The starting design is a 70-residue minibinder that rests three helices against a cupin from an unclassified Helicobacter. The target sequence may represent a single domain of that protein.

Target sequence: MINWLNADFSKKVQFNKLVSSPASDEMQIVIPAGEEIKEHKSPSMIAIQVLKGEIELKVLCSMFTLKDGDMKVIDTGGVEHALKAKVDSVVRLSIYKK

Starting design: SPSFSELEKAVKDSGNPTHQRQFARMIRGYQRKIQENSSEREQTRLAIQAYQDAIAFLKKNLPEELAKLQ

Predicted starting complex, target first:
Amino acid sequence: MINWLNADFSKKVQFNKLVSSPASDEMQIVIPAGEEIKEHKSPSMIAIQVLKGEIELKVLCSMFTLKDGDMKVIDTGGVEHALKAKVDSVVRLSIYKK
Amino acid sequence: SPSFSELEKAVKDSGNPTHQRQFARMIRGYQRKIQENSSEREQTRLAIQAYQDAIAFLKKNLPEELAKLQ
């Protein structure tokens, strides 16, 4: 059993691979309020879901505000994106393996 | 490949108000199309197209600035 909301917000940004399978890697991202993940590219299609909190997600020229339960899909790899947490946030990142 | 933020900064730092307005209008048009579309696939496609058009804009109007980013 995996508790996706088990997080320590007293540290910096943490990336925890909680599940690895032939279909995907499932990452818990713990982002304390005011912290960010600067622009980077995923290797493949990803889904970014806010499990708790509120993040600003920048995808190239676009900005999205994601709150509890909101999910954004970036349909292919190589697309630049960045995240900033407005409050203590827990994100589920799914990295798909074709 | 330069980031979209680097492309934006190059246009901002150019000091050319015509280029700044043209670039901003183009990007706002893409942002509006993305926000109006419910398809995640189409939103991804539009974002990539906006980036490609931003590169083309700098190639045409600010080629020296684009060269510095590569």

All structures and binding effects described here are model predictions, and experiments might show something different.

The binder gathers around the target loop that carries L60 and C61. From helix 1, binder F4 lies against both residues, while S5 and E8 make polar contacts with target E39 and K58. Helix 2 brings I27 and Q31 to target C61, and I34 to S62 and F64. Helix 3 covers target L60 with A47 and Y51 and meets V79 with I48. Near the start of that helix, binder E40, R41, Q43 and T44 form salt bridges and hydrogen bonds with the target stretch from K72 to D75.

Each candidate makes one substitution in the incumbent, the best design so far, and is compared with it. The starting design is the first incumbent.

## Candidate 1: I27F

The I27F substitution in helix 2 is predicted to bind far worse. In the incumbent, I27 packs against target C61. Phenylalanine is also hydrophobic, but it replaces a compact, branched side chain with a longer, rigid ring that may not suit the space around the cysteine. The model cannot place this candidate reliably, so that explanation remains an inference. I27 stays.

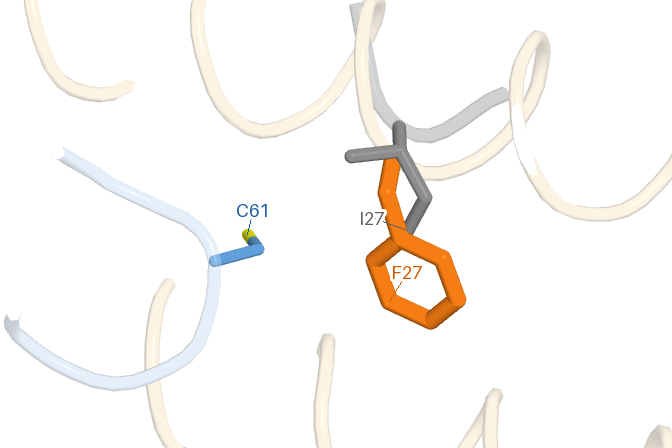
I27F is shown beside target C61, with the old side chain in gray, the new one in orange and the target residue in blue. Each close-up shows one of several predicted models, with close polar atoms joined by dashes; the description keeps to bonds found in a majority of the models.

## Candidate 2: Q31F

Q31F, one turn farther along helix 2, brings a large predicted loss. Binder Q31 both lies against target C61 and hydrogen-bonds to its backbone. A phenyl ring offers surface for packing but has no group to make that bond, and could leave the backbone without a partner. No dependable binding arrangement emerges, and the glutamine is kept.

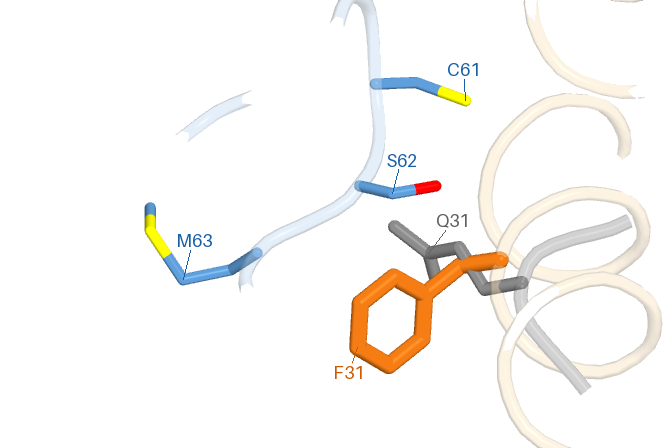
Q31F appears with target C61, S62 and M63.

## Candidate 3: E40V

With E40V in helix 3, predicted affinity is much lower. The glutamate forms a salt bridge with target K72, hydrogen-bonds to the backbone of V73 and packs against that residue. Valine still touches V73 and adds contact with D75, but it can make neither polar interaction.

The effect also spreads along the helix, where binder T44 loses its packing and its hydrogen bond to the backbone of target D75. This suggests that E40 helps hold the whole end of the helix in place, and it remains in the incumbent.

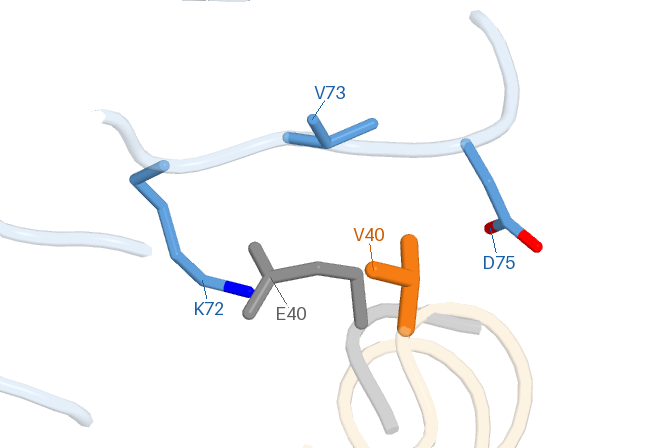
The close-up shows E40V near target K72, V73 and D75.

## Candidate 4: A47D

A47D, in the middle of helix 3, is predicted to bind better. The alanine only packs against target L60. Aspartate preserves that contact, extends it to V59, and hydrogen-bonds to the backbone of C61 and S62 as well as to the S62 side chain.

Placing a charge beside hydrophobic residues is often costly, because the charged group must give up its water. However, a short carboxylate is well suited to accepting hydrogen bonds from backbone NH groups and a serine hydroxyl, and these bonds probably repay the cost. The candidate becomes the incumbent, and D47 is carried forward.

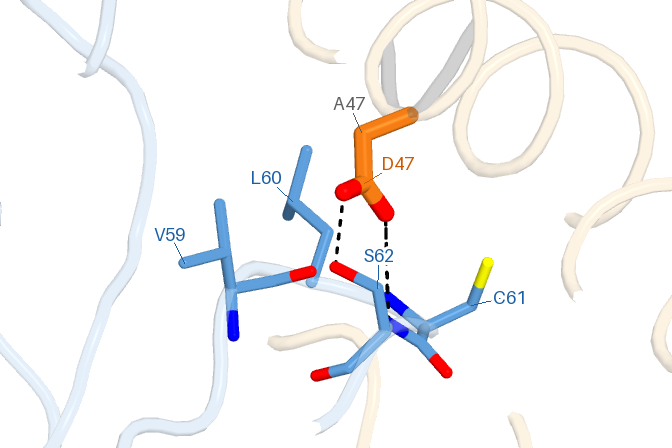
A47D is drawn against target V59, L60, C61 and S62.

## Candidate 5: Q43Y

For Q43Y, also in helix 3, the prediction is a steep fall in affinity. Binder Q43 hydrogen-bonds to target K72, the lysine that also pairs with E40. Tyrosine can form hydrogen bonds too, but its hydroxyl sits at the far end of a stiff ring and may be unable to reach the same spot. The candidate's position on the target is too uncertain to confirm this, and Q43 is retained.

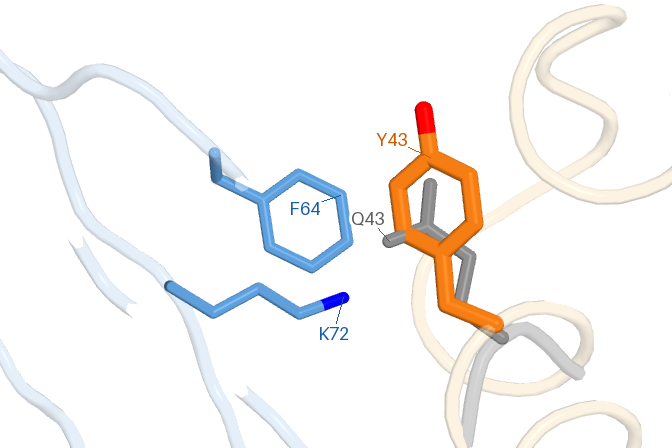
Target F64 and K72 accompany the Q43Y substitution.

## Candidate 6: R41D

The charge reversal R41D, near the start of helix 3, is predicted to bind much worse. The arginine lies along target D75 and forms a salt bridge with it. Aspartate is too short to offer the same packing and would bring a negative charge toward another negative charge. Both effects plausibly contribute, although the model finds no trustworthy arrangement for the complex. The incumbent keeps R41.

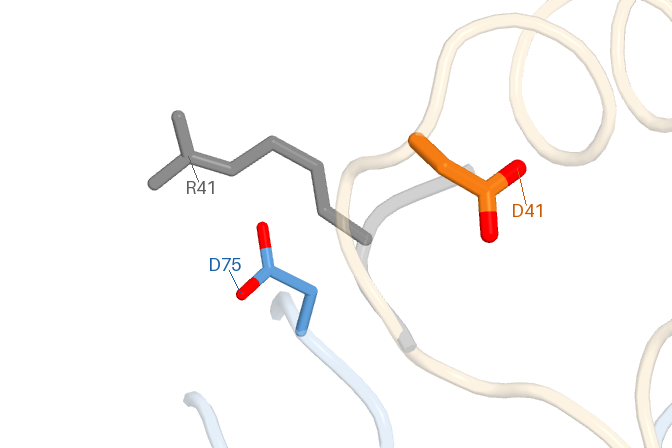
R41D is shown near target D75, with the candidate overlaid on the incumbent's pose.

## Candidate 7: E40F

E40F gives a large predicted loss in affinity. Its new contacts are unknown because its placement is unreliable. Like valine, phenylalanine cannot reproduce the glutamate's salt bridge to target K72 or its hydrogen bond to the V73 backbone. Since a small and a large hydrophobic residue both fare poorly, the missing polar chemistry is a likelier cause than size. E40 stays.

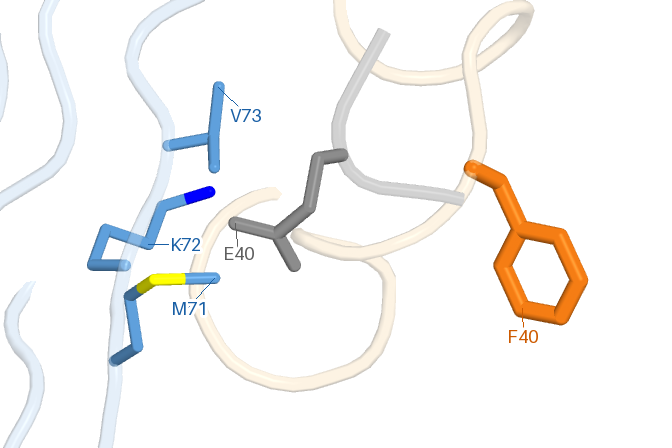
Superimposed on the incumbent's pose, E40F appears beside target M71, K72 and V73.

## Candidate 8: S3H

S3H, in the loop before helix 1, yields a predicted gain. The serine only grazes target E80, whereas histidine reaches far enough to pack against both E80 and E39. Its polar ring is a reasonable neighbor for these acidic residues. No hydrogen bond or salt bridge from it appears, so the added contact surface is the simplest explanation. The new incumbent carries H3 together with D47.

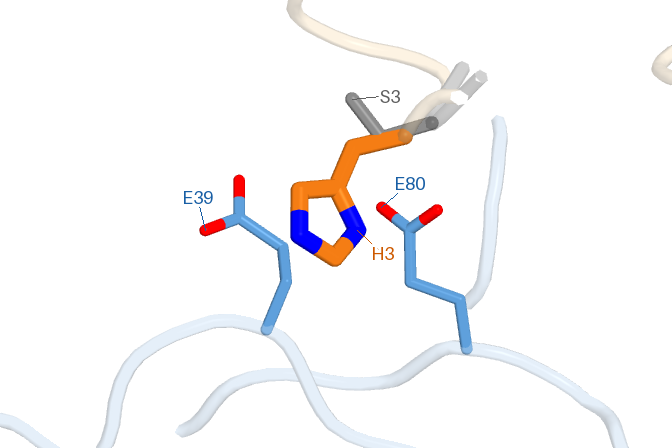
S3H is shown with target E39 and E80.

## Candidate 9: I27F

Made now in the presence of H3 and D47, I27F is predicted to bind far worse than the incumbent. This time the contacts can be read. The phenylalanine packs against target C61, as the isoleucine does, but binder Q31 loses its own packing on that residue. The ring seems to keep its contact at a neighbor's expense, which supports the idea that space around C61 is limited. I27 is kept.

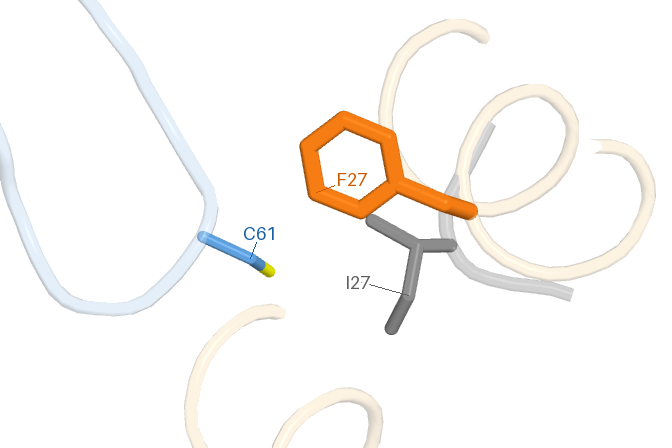
I27F is seen next to target C61.

## Candidate 10: E8G

Predicted affinity drops sharply with E8G in helix 1. Binder E8 forms a salt bridge with target K58 in the starting design, but in the incumbent it only brushes that lysine. So light a contact hardly explains the result, and the candidate has no reliable placement to examine. Glycine may destabilize the helix, and the loss of a negative charge near K58 may also matter. The glutamate remains.

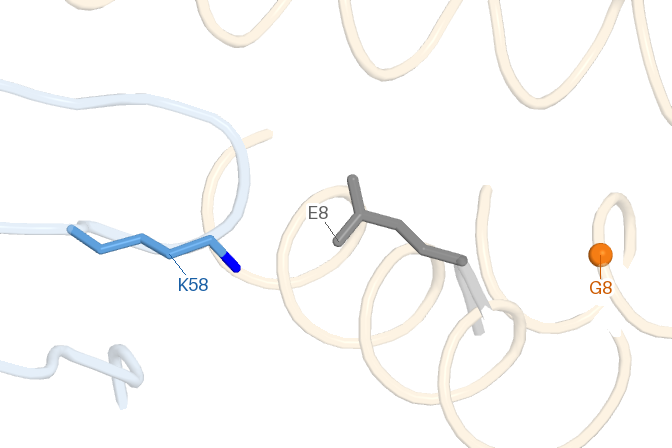
E8G and target K58 are shown with the candidate laid over the incumbent's pose.

## Candidate 11: S5T

The candidate carrying S5T in helix 1 is predicted to bind much worse. In the incumbent, S5 hydrogen-bonds to target E39. Threonine retains a hydroxyl, yet it loses the bond and makes only glancing contact with E39 and E80. Over in helix 2, binder I27 also loses its packing against target C61. The extra methyl group may shift how the binder sits, showing how far a conservative substitution can reach. S5 is retained.

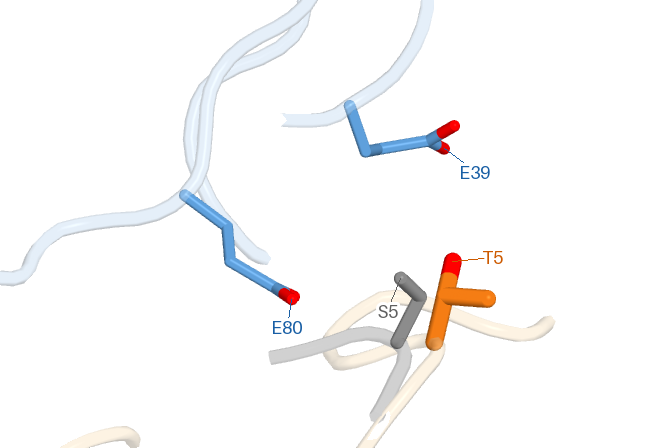
S5T appears near target E39 and E80, with the incumbent binder overlaid on the candidate's pose.

## Candidate 12: Q31Y

A large predicted loss follows from Q31Y in helix 2. The glutamine's packing and backbone hydrogen bond at target C61 are again at stake, and the model does not settle on a convincing complex. Tyrosine has the polar group that phenylalanine lacks, but it evidently offers no rescue. The position seems to need a slender side chain with its polar group at the right distance, so Q31 stays.

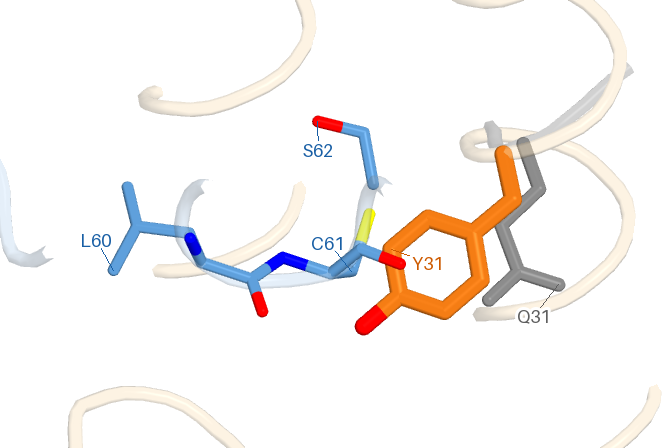
Q31Y is placed on the incumbent's pose alongside target L60, C61 and S62.

## Candidate 13: P2S

With P2S in the N-terminal loop, the design is predicted to bind far worse. Binder P2 makes only marginal contact with target E80, and the candidate cannot be positioned with confidence, so the contacts leave the result unexplained. One possibility is that proline's restricted backbone helps arrange H3, F4 and S5 for their own contacts. The proline is kept.

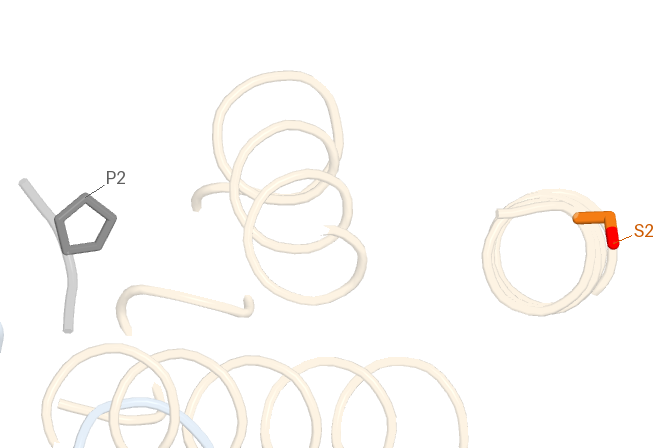
P2S is overlaid on the incumbent's pose, with no target residue close enough to be drawn.

## Candidate 14: D47V

D47V in helix 3 has lower predicted affinity. Valine packs only against target L60, much as the original alanine does, giving up the contact with V59 and the hydrogen bonds to C61 and S62. Elsewhere, binder S1 gains a hydrogen bond to target K41, while I27 loses contact with C61. The comparison suggests that aspartate's advantage lies in its polar bonds, since a hydrophobic side chain of similar size does not replace it. D47 remains.

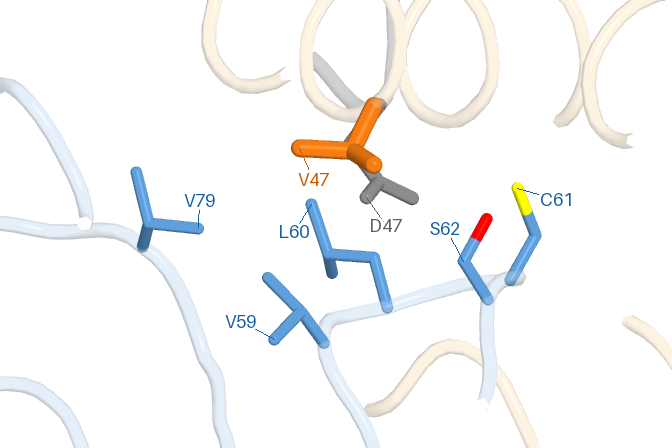
D47V is shown among target V59, L60, C61, S62 and V79.

## Candidate 15: A50F

A50F, farther along helix 3, is predicted to weaken binding greatly. The alanine sits at the edge of contact with target C61, which might suggest room for a larger residue. Binder F4, I27, Q31 and D47 already surround that cysteine, however, and a phenyl ring could crowd them. The model offers no credible placement with which to check this. The incumbent keeps A50.

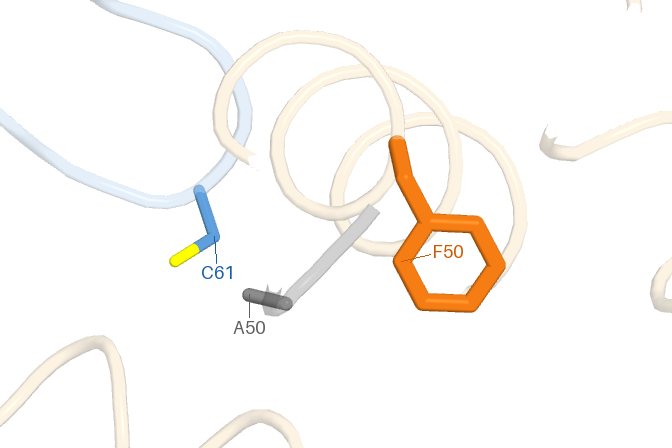
A50F is drawn near target C61 after superposition on the incumbent's pose.

## Candidate 16: Q35R

For Q35R in helix 2, predicted affinity is far lower. Binder Q35 only skims target M63. Arginine adds length and positive charge beside this hydrophobic residue, which offers no complementary charge. The new arrangement is uncertain, and the faint original contact does not account for so large an effect. Q35 stays.

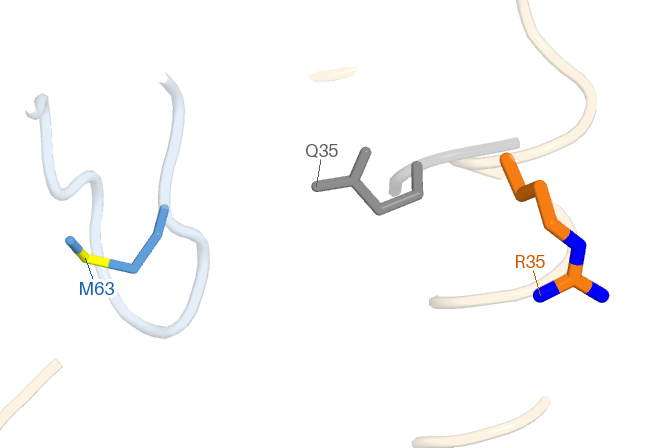
The view shows Q35R beside target M63.

## Candidate 17: F4L

The F4L substitution in helix 1 brings a severe predicted loss. Binder F4 packs against target L60 and C61, and its backbone hydrogen-bonds to E80. Leucine could in principle keep the backbone bond, but it is smaller and lacks the ring's broad, flat face. No well-defined complex results. Hydrophobicity alone appears insufficient here, and F4 is retained.

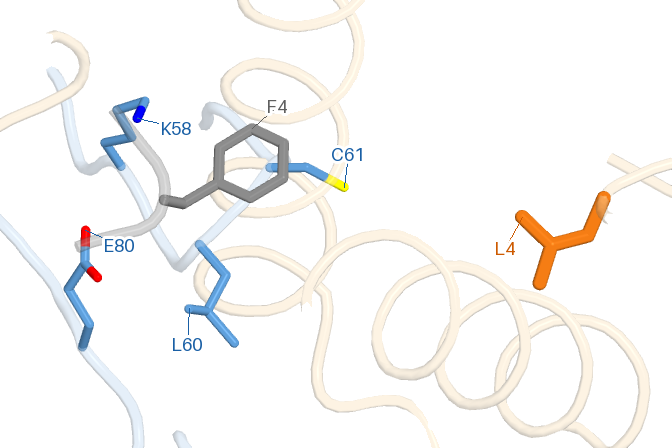
F4L is shown on the incumbent's pose with target K58, L60, C61 and E80.

## Candidate 18: D47R

D47R in helix 3 is predicted to bind much worse. Arginine preserves the aspartate's packing against target V59 and L60, also packs against S62 and F64, and still hydrogen-bonds to S62. It loses the bonds to the backbone of C61 and S62, however, and brings positive charge close to target K72.

Helix 2 is disturbed as well: binder I27 loses contact with target C61, and I34 with S62 and F64. Repulsion and displaced neighbors probably outweigh the broader packing, and may explain why the predicted loss exceeds that with valine. D47 is kept.

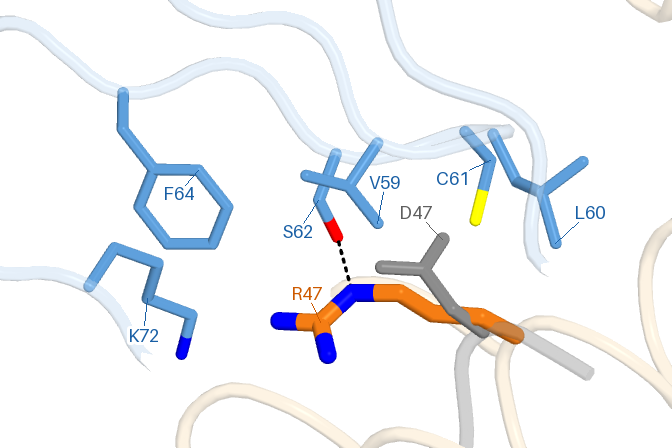
D47R appears with target V59, L60, C61, S62, F64 and K72.

## Candidate 19: A50M

Predicted binding is far worse with A50M in helix 3. The alanine's slight contact with target C61 gives little to explain this, and the candidate's placement is unreliable. Methionine is more flexible than phenylalanine, yet both give large predicted losses. Their shared bulk suggests that the position has little room to spare. A50 remains.

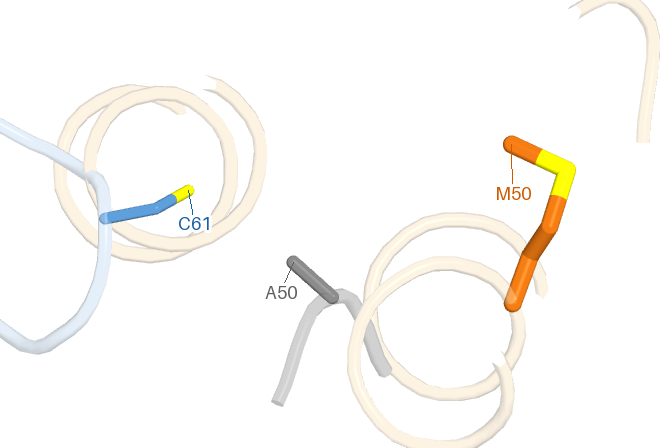
Laid over the incumbent's pose, A50M is shown near target C61.

## The final design

The best design overall is candidate 8, which carries A47D and S3H. It is predicted to bind far better than the starting design, and its interface is modelled with confidence.

Final design: SPHFSELEKAVKDSGNPTHQRQFARMIRGYQRKIQENSSEREQTRLDIQAYQDAIAFLKKNLPEELAKLQ

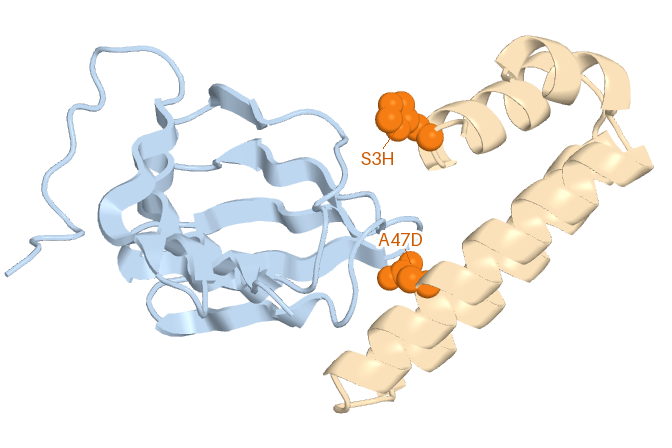
The whole final complex shows the target in pale blue and the binder in pale orange, with the side chains that differ from the start as orange spheres.

## What this target wants from a binder

The predictions favor a close fit around target L60 and C61, combining hydrophobic packing with hydrogen bonds to the backbone. In the binder, that means an aromatic ring at F4, a compact hydrophobic residue at I27, a slender amide at Q31 and a short carboxylate at D47. Binder I34, I48 and Y51 add packing against target F64, V79 and L60, respectively, although no substitution tests their importance.

Along the target stretch from K72 to D75, the predictions favor complementary polar groups. Binder E40 and Q43 meet K72, R41 pairs with D75, and E40 and the untested T44 bond to the backbone. Near target E39 and E80, the preference is for histidine's reach at binder position 3 and serine's small hydroxyl side chain at position 5.

The predictions disfavor aromatic rings at binder positions 27, 31, 40 and 43, bulk at 50, negative charge at 41, and valine or arginine at 47. Light contact does not imply freedom to change, since the substitutions at P2, E8 and Q35 all bring large predicted losses. The favored substitutions add contacts from small side chains while leaving the main existing interactions in place.